Researcher: The target is RPL23A, the 60S large subunit ribosomal protein L23.e.

Target sequence: MSKAAVGTKFRMTLALPVGAVMNCADNSGAKNLFVIAVHGIGARLNRLPAAAAGDMVVASVKKGKPELLMPAVVVRQRKPWRRRDGVFLYFEDNAGVIVNPKGEMKGSAITGPVAKECADIWPRIASNAGTVV

Starting binder: PSAIQRALARLREMAKENGENRIIRLDLGSDDDEDDVIRLPVPEDATDEQLRRILRRIHRIFRRKMGLR

Co-folded model of the target and the binder:
């Protein structure tokens, strides 16, 4: 079954450089997330200044309070990427959700679909996702 | 503008918006504004080099708190 191939990660097209703004898809109260730094999954840090769905980033968050830097995970990307079966997918927007260092969401619900690549990596995000594509 | 320059510009704006002492707040905790909020002071009229050092410090804090090296 395809899940058993966890060690053979398929590379995604990077969609969100540092400086990009994405929607906040959770119900934490944040509207937009500004990417400050990108942290690749299992990759060497500071190698790639851009993120794809499933990547964790440090984001600047505005909630009408003082702006904070918080960890976030990208759940949707507009930039098309190719899956192993040769299908190209893309979402209507770039979106992320706020998490803690353990990968637990600050919010309890996700608006809109979550990329399967993200859900496969982040169990807490997958459990809060209404739709996984 | 390069990706780094955009990040530096954003840090500069955050410091201005965060009040009199020009601080950047990192919230790596699970809850309220008091849990694991790290405050990084930013000099008034910080140069790009000073902001780069702050960004590197943010990277280091982020990596440590997320269980990386």
């Amino acid at each position: 079954m395809s899940k058993a191939a966890v060690g053979t990660k398929f590379r995604m097209t990077l969609a969100l450089p540092v400086g990009a703004v994405m929607n906040c898809a959770d119900n934490s109260g944040a509207k937009n997330l500004f990417v400050i730094a990108v942290h690749g999954i299992g990759a060497r840090l500071n190698r790639l200044p851009a993120a794809a769905a499933g990547d964790m980033v440090v984001a600047s968050v505005k909630k009408g309070k003082p702006e904070l830097l918080m960890p976030a995970v990208v759940v949707r990307q507009r930039k098309p990427w190719r899956r192993r079966d040769g299908v190209f997918l893309y979402f209507e927007d770039n979106a992320g959700v706020i998490v803690n260092p353990k990968g637990e969401m600050k919010g309890s619900a996700i608006t809109g679909p979550v990329a399967k690549e993200c859900a496969d990596i982040w169990p807490r995000i997958a459990s809060n996702a209404g739709t996984v594509v | 503008p390069s990706a780094i320059q955009r990040a530096l510009a954003r840090l500069r704006e955050m410091a201005k918006e965060n009040g009199e002492n020009r601080i950047i707040r990192l919230d790596l905790g699970s809850d309220d504004d008091e849990d694991d909020v790290i405050r990084l002071p930013v000099p008034e009229d910080a140069t790009d080099e000073q902001l780069r050092r702050i960004l590197r410090r943010i990277h280091r804090i982020f990596r440590r708190k997320m269980g990386l090296r």

Modeller: All structures and outcomes here are computed predictions, unverified by measurement.

Researcher: What happens when the binder changes arginine 10 to alanine and leucine 68 to lysine?

Modeller: It ranks lower, so the start remains the reference. Arg10 lies against target Phe34 and Ile36 and pairs with Glu67, while binder Leu68 touches target His39. The variant cannot be placed reliably, and either replacement could be responsible.

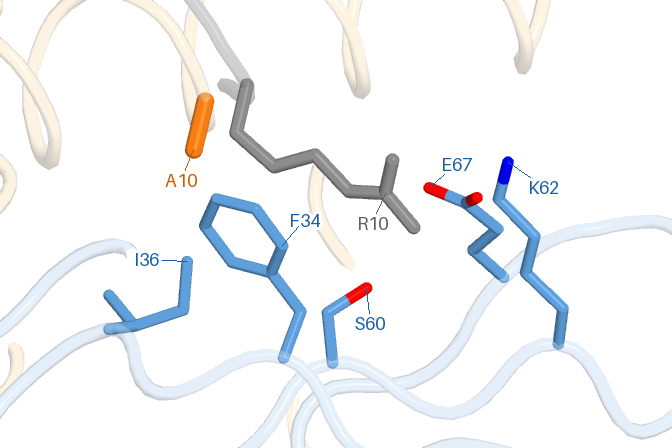
Arginine 10 to alanine, old side chain gray and new orange, with target residues including Phe34, Ile36 and Glu67 in blue. These views use one predicted model apiece and draw its polar contacts as dashes; the text goes by what most predictions agree on, which may be fewer bonds.

Researcher: And aspartate 27 to valine, leucine 28 to tyrosine and arginine 63 to tryptophan?

Modeller: The ranking hardly moves. Val27 keeps the backbone hydrogen bond to target Leu69, which needs no particular side chain. Position 28 trades target Pro71 for Pro101, and position 63 trades Leu45 for His39.

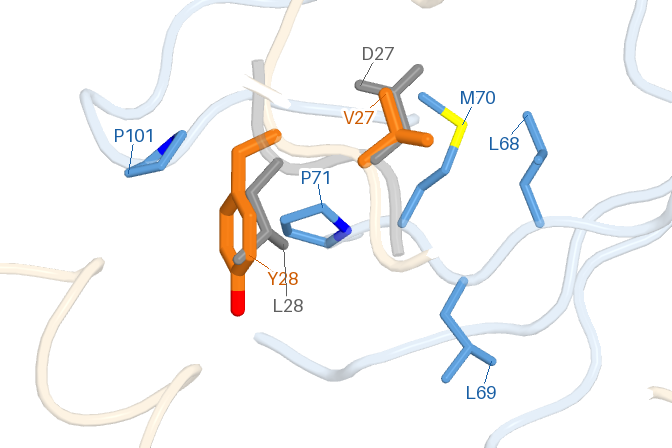
Aspartate 27 to valine and leucine 28 to tyrosine, near target Leu69, Pro71 and Pro101.

Researcher: What about arginine 25 to methionine with histidine 59 to methionine?

Modeller: This ranks higher and becomes the reference. Met25 preserves the strand's contacts. On the second helix, Met59 reaches target Val58 as well as Ala37. A flexible nonpolar chain may suit that patch, though neither replacement is tested alone.

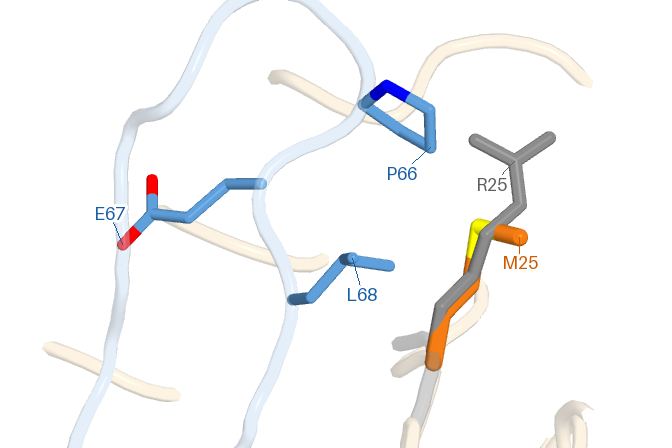
Arginine 25 to methionine, beside target Pro66 and Leu68.

Researcher: Glutamate 17 to arginine and arginine 63 to tyrosine?

Modeller: They rank level with the reference. Position 17 switches its salt bridge from target Lys62 to Glu67, leaving a like charge nearby either way. Tyr63 adds hydrogen bonds to the target backbone at Gly40 and Ile41, without evident benefit.

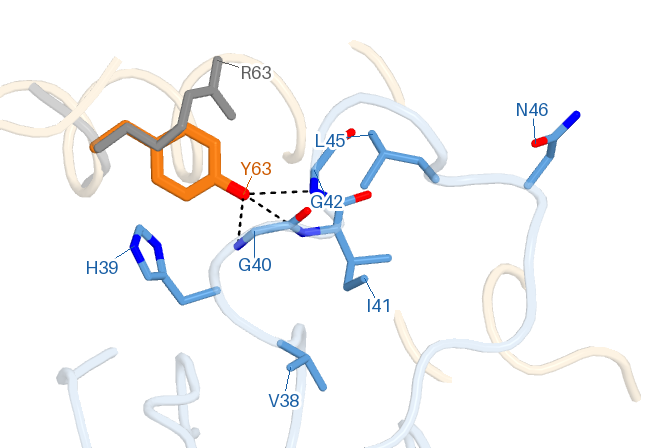
Arginine 63 to tyrosine, near target His39, Gly40 and Ile41.

Researcher: How do aspartate 27 to glutamine and methionine 59 to leucine fare?

Modeller: Predicted stability is much the same. Gln27 retains the strand pairing, while the shorter, branched Leu59 only grazes target Ala37 and Val58.

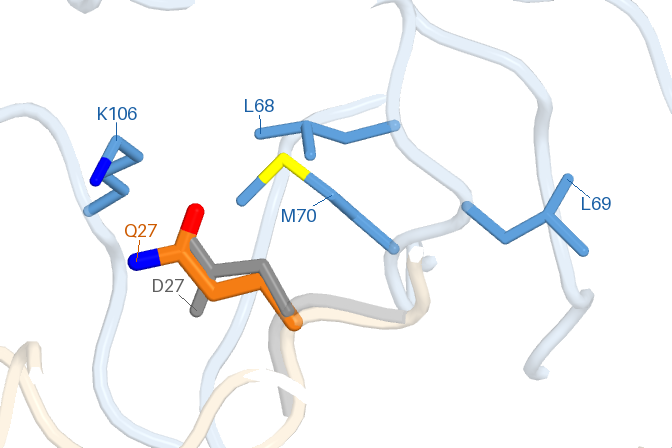
Aspartate 27 to glutamine, beside target Leu68, Leu69 and Met70.

Researcher: What of methionine 14 to tyrosine, isoleucine 58 to methionine and arginine 69 to leucine?

Modeller: That trial ranks far lower, with no dependable placement. Met14 and Ile58 meet target Leu69 from different helices, so reshaping both may spoil the fit. Binder Arg69 has no lasting contact to lose.

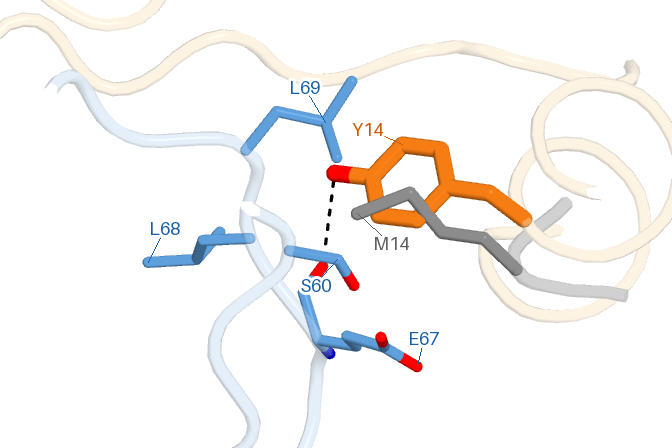
Methionine 14 to tyrosine, near target Glu67, Leu68 and Leu69.

Researcher: Alanine 3 to phenylalanine with isoleucine 24 to valine?

Modeller: It is roughly a tie. On the first helix, Phe3 extends its contact from target Val18 to include Pro17, and the smaller Val24 still reaches target Leu69.

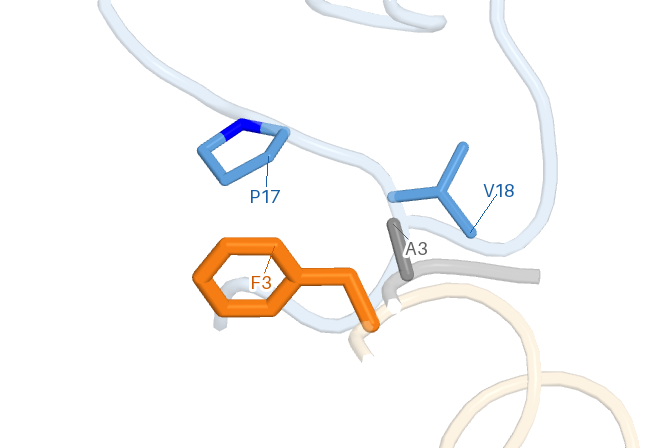
Alanine 3 to phenylalanine, beside target Pro17 and Val18.

Researcher: And phenylalanine 62 to lysine with leucine 68 to glutamine?

Modeller: They are predicted to destabilize the complex greatly, leaving its arrangement uncertain. Phe62 sits among target His39, Met56, Val58 and Pro71, a mostly nonpolar site that probably disfavors charge. Binder Leu68's contact with target His39 may matter too.

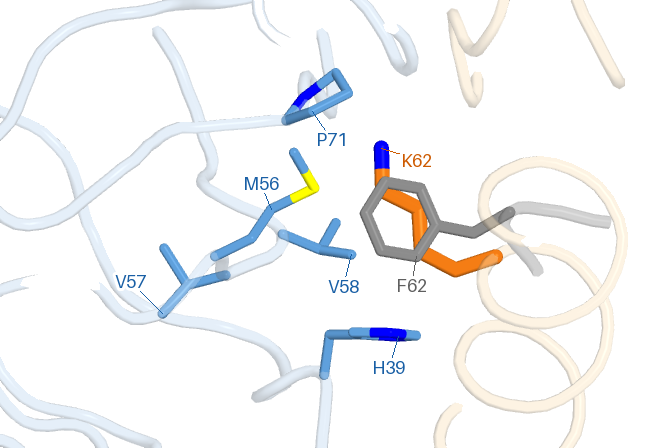
Phenylalanine 62 to lysine, near target Met56, Val58 and Pro71.

Researcher: What follows from arginine 10 to methionine, isoleucine 58 to glutamate and arginine 63 to alanine?

Modeller: The design ranks far lower and has no trustworthy pose. Methionine cannot reproduce Arg10's salt bridge to target Glu67, and Glu58 would put a charge against target Leu69. Both are plausible costs.

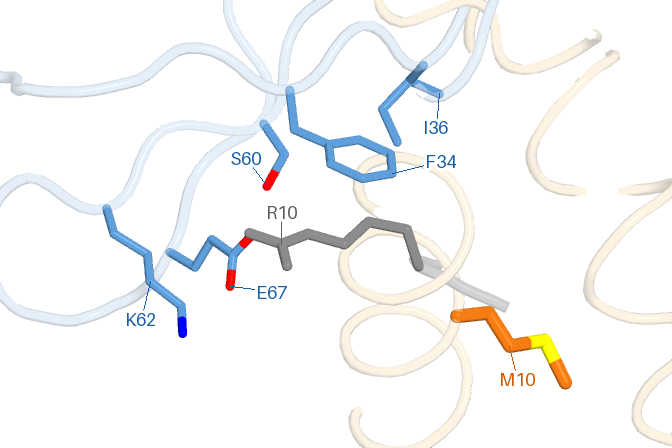
Arginine 10 to methionine, overlaid on the earlier pose, near target Phe34, Ile36 and Glu67.

Researcher: Arginine 6 to histidine with isoleucine 24 to valine?

Modeller: There is little difference in rank. Either residue at position 6 merely brushes the target around Gly19, and Val24 keeps its contact with target Leu69.

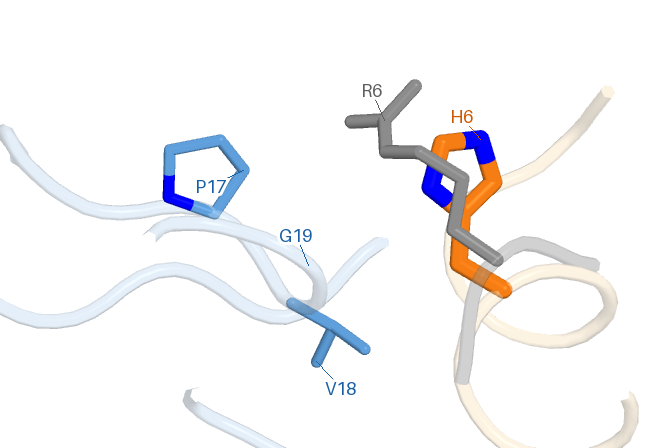
Arginine 6 to histidine, near target Pro17, Val18 and Gly19.

Researcher: What about aspartate 27 to phenylalanine, leucine 28 to proline and arginine 63 to alanine?

Modeller: Together they are predicted to stabilize the complex greatly, and this becomes the reference. The pose shifts. Position 27 leaves target Leu68, Leu69 and Met70 for Pro71 and Pro101, whose rings suit an aromatic partner. Pro28 meets target Met70, Asn100 and Lys106, while Ala63 makes no consistent contact. Binder Ile24 and Leu26 take over the backbone bonds to target Leu69. This realigned strand may explain the gain, but no single replacement can be credited.

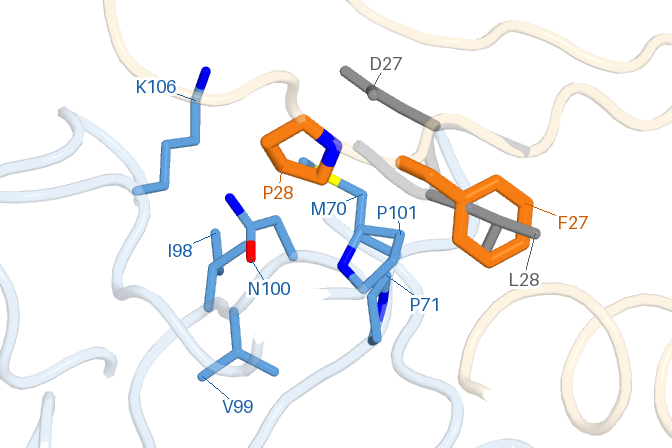
Leucine 28 to proline and aspartate 27 to phenylalanine, with the old binder overlaid on the new pose, near target Met70, Pro71 and Pro101.

Researcher: Alanine 3 to leucine and leucine 68 to lysine?

Modeller: The rank is essentially unchanged. Leu3 exchanges target Val18 for Pro17 and Pro49. Lys68 lets go of target His39 and Met56, suggesting those loop contacts are dispensable here.

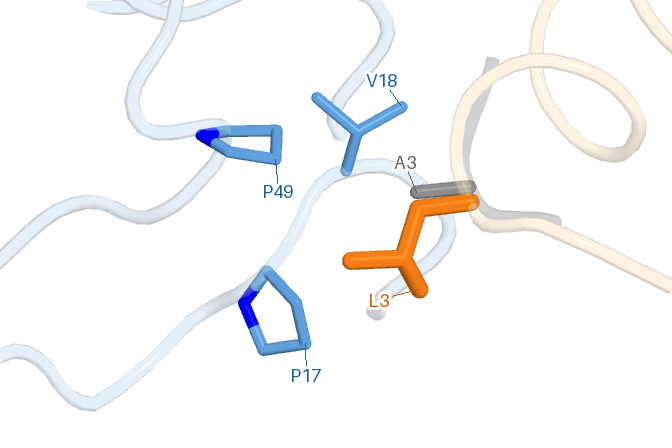
Alanine 3 to leucine, near target Pro17, Val18 and Pro49.

Researcher: How about phenylalanine 62 to arginine with leucine 68 to tyrosine?

Modeller: This ranks far lower. Arg62 keeps target Val58 and Pro71 but loses Met56, Val57 and Met70, and Tyr68 also loses target Met56. A charged chain seems a poor substitute for the ring.

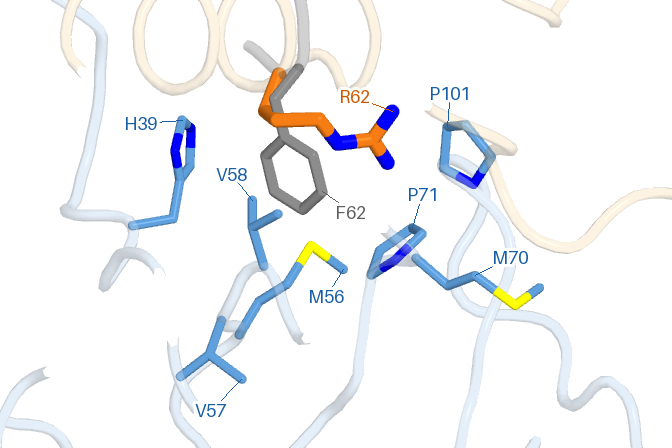
Phenylalanine 62 to arginine, near target Met56, Val58 and Pro71.

Researcher: Isoleucine 24 to valine, phenylalanine 62 to tryptophan and methionine 66 to isoleucine?

Modeller: The combination ranks lower. On the target, Val24 loses Pro66, Trp62 trades Met70 for His39, and Ile66 loses Pro71 and Asn100. A new salt bridge from binder Asp35 to target Lys106 apparently cannot compensate.

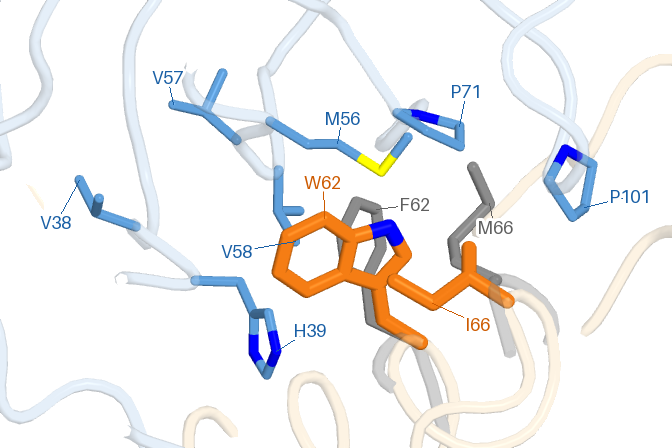
Phenylalanine 62 to tryptophan and methionine 66 to isoleucine, near target His39, Met56 and Pro71.

Researcher: And methionine 14 to tryptophan with methionine 59 to asparagine?

Modeller: A large destabilization is predicted. Trp14 gains target Pro66 but leaves Leu68 and Leu69, perhaps because it is too bulky. Polar Asn59 only skims target Ala37, where methionine rests.

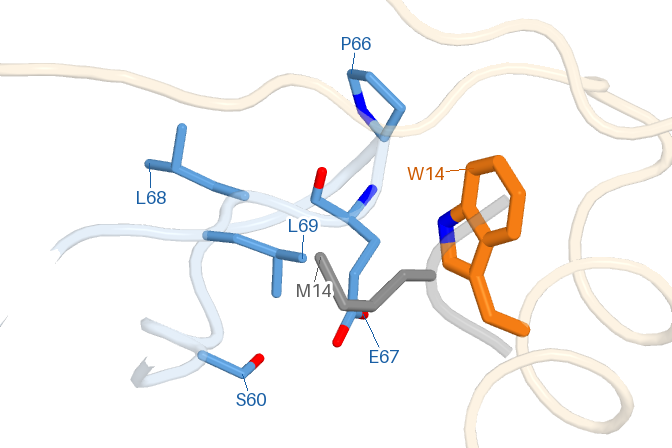
Methionine 14 to tryptophan, near target Pro66, Glu67 and Leu69.

Researcher: What do arginine 6 to glutamine, leucine 11 to valine and methionine 66 to isoleucine do?

Modeller: They rank far lower. Gln6 loses the hydrogen bond to target Val18's backbone, Val11 loses target Ile36, and Ile66 swaps target Pro71 and Asn100 for His39. All three are shorter, so reach may be the problem.

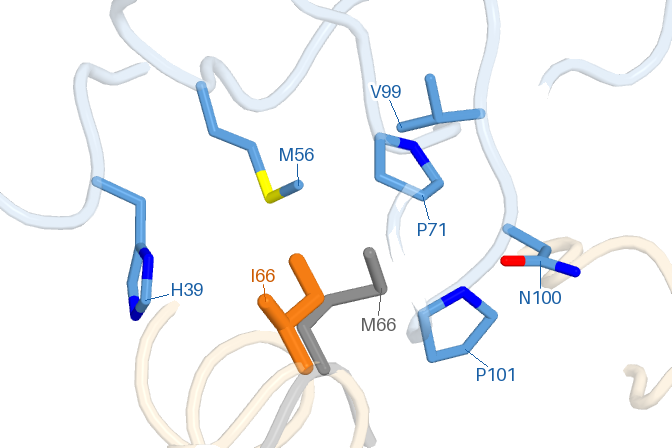
Methionine 66 to isoleucine, near target Met56, Pro71 and Asn100.

Researcher: Methionine 14 to tyrosine with leucine 55 to lysine?

Modeller: The design ranks much lower, which the contacts do not readily explain. Tyr14 keeps methionine's partners and adds a hydrogen bond to target Glu67's backbone. The ring's bulk, or Lys55's charge near target Ile36, might be costly.

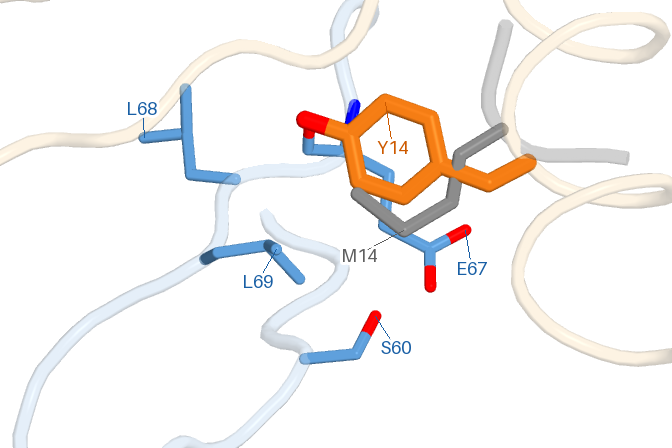
Methionine 14 to tyrosine, beside target Glu67, Leu68 and Leu69.

Researcher: And alanine 7 to leucine with phenylalanine 62 to isoleucine?

Modeller: These are predicted to destabilize the complex. Ile62 retains only target Val58. Leu7 settles against target Val18 and Ile36, but binder Ala3, Arg10 and Leu11 lose contacts there, possibly through crowding.

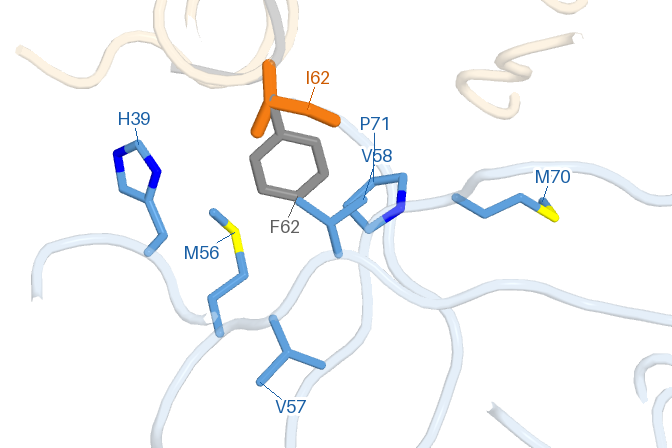
Phenylalanine 62 to isoleucine, near target Met56, Val58 and Pro71.

Researcher: What about methionine 14 to arginine and lysine 65 to leucine?

Modeller: That trial ranks far lower. Arg14 bonds to target Ser60 and Glu67 but leaves Leu68 and Leu69. Binder Arg10 loses its own salt bridge to that glutamate, suggesting competition. Position 65 stays marginal.

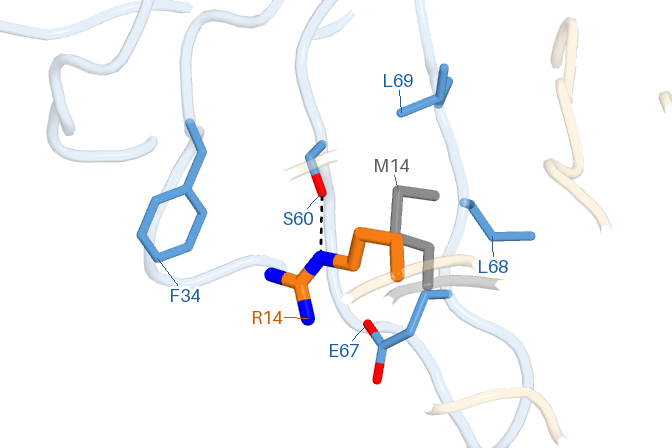
Methionine 14 to arginine, near target Ser60, Glu67 and Leu69.

Researcher: Which design ranks highest overall?

Modeller: The one carrying arginine 25 to methionine, aspartate 27 to phenylalanine, leucine 28 to proline, histidine 59 to methionine and arginine 63 to alanine. It ranks far above the start, with a confidently predicted interface.

Its sequence: PSAIQRALARLREMAKENGENRIIMLFPGSDDDEDDVIRLPVPEDATDEQLRRILRRIMRIFARKMGLR

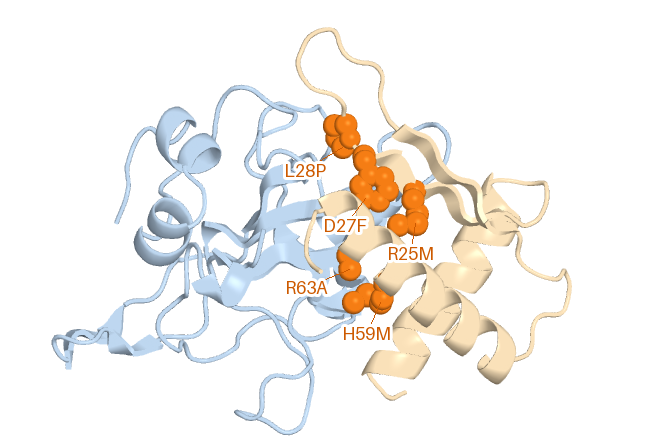
The final complex, target pale blue and binder pale orange, with side chains that differ from the start as orange spheres.

Researcher: What does this target want from a binder?

Modeller: The predictions favor a strand that pairs with target Leu69 through the backbone of binder positions 24 and 26, followed by Phe27 and Pro28 against target Met70, Pro71 and the loop around Pro101.

On the first helix, they favor Arg10 spanning target Phe34, Ile36 and Glu67, nonpolar Leu11 beside it, and slender Met14 against target Leu68 and Leu69. On the second, they favor nonpolar Ile58 and Met59, with Phe62's ring and Met66's long chain covering the patch around target Met56 and Pro71. Binder positions 3 and 63 look tolerant.

The predictions argue against charge at binder positions 14, 58 and 62, rings at 14, resizing Phe62 and shortening Met66, although each warning is inferred from combined replacements.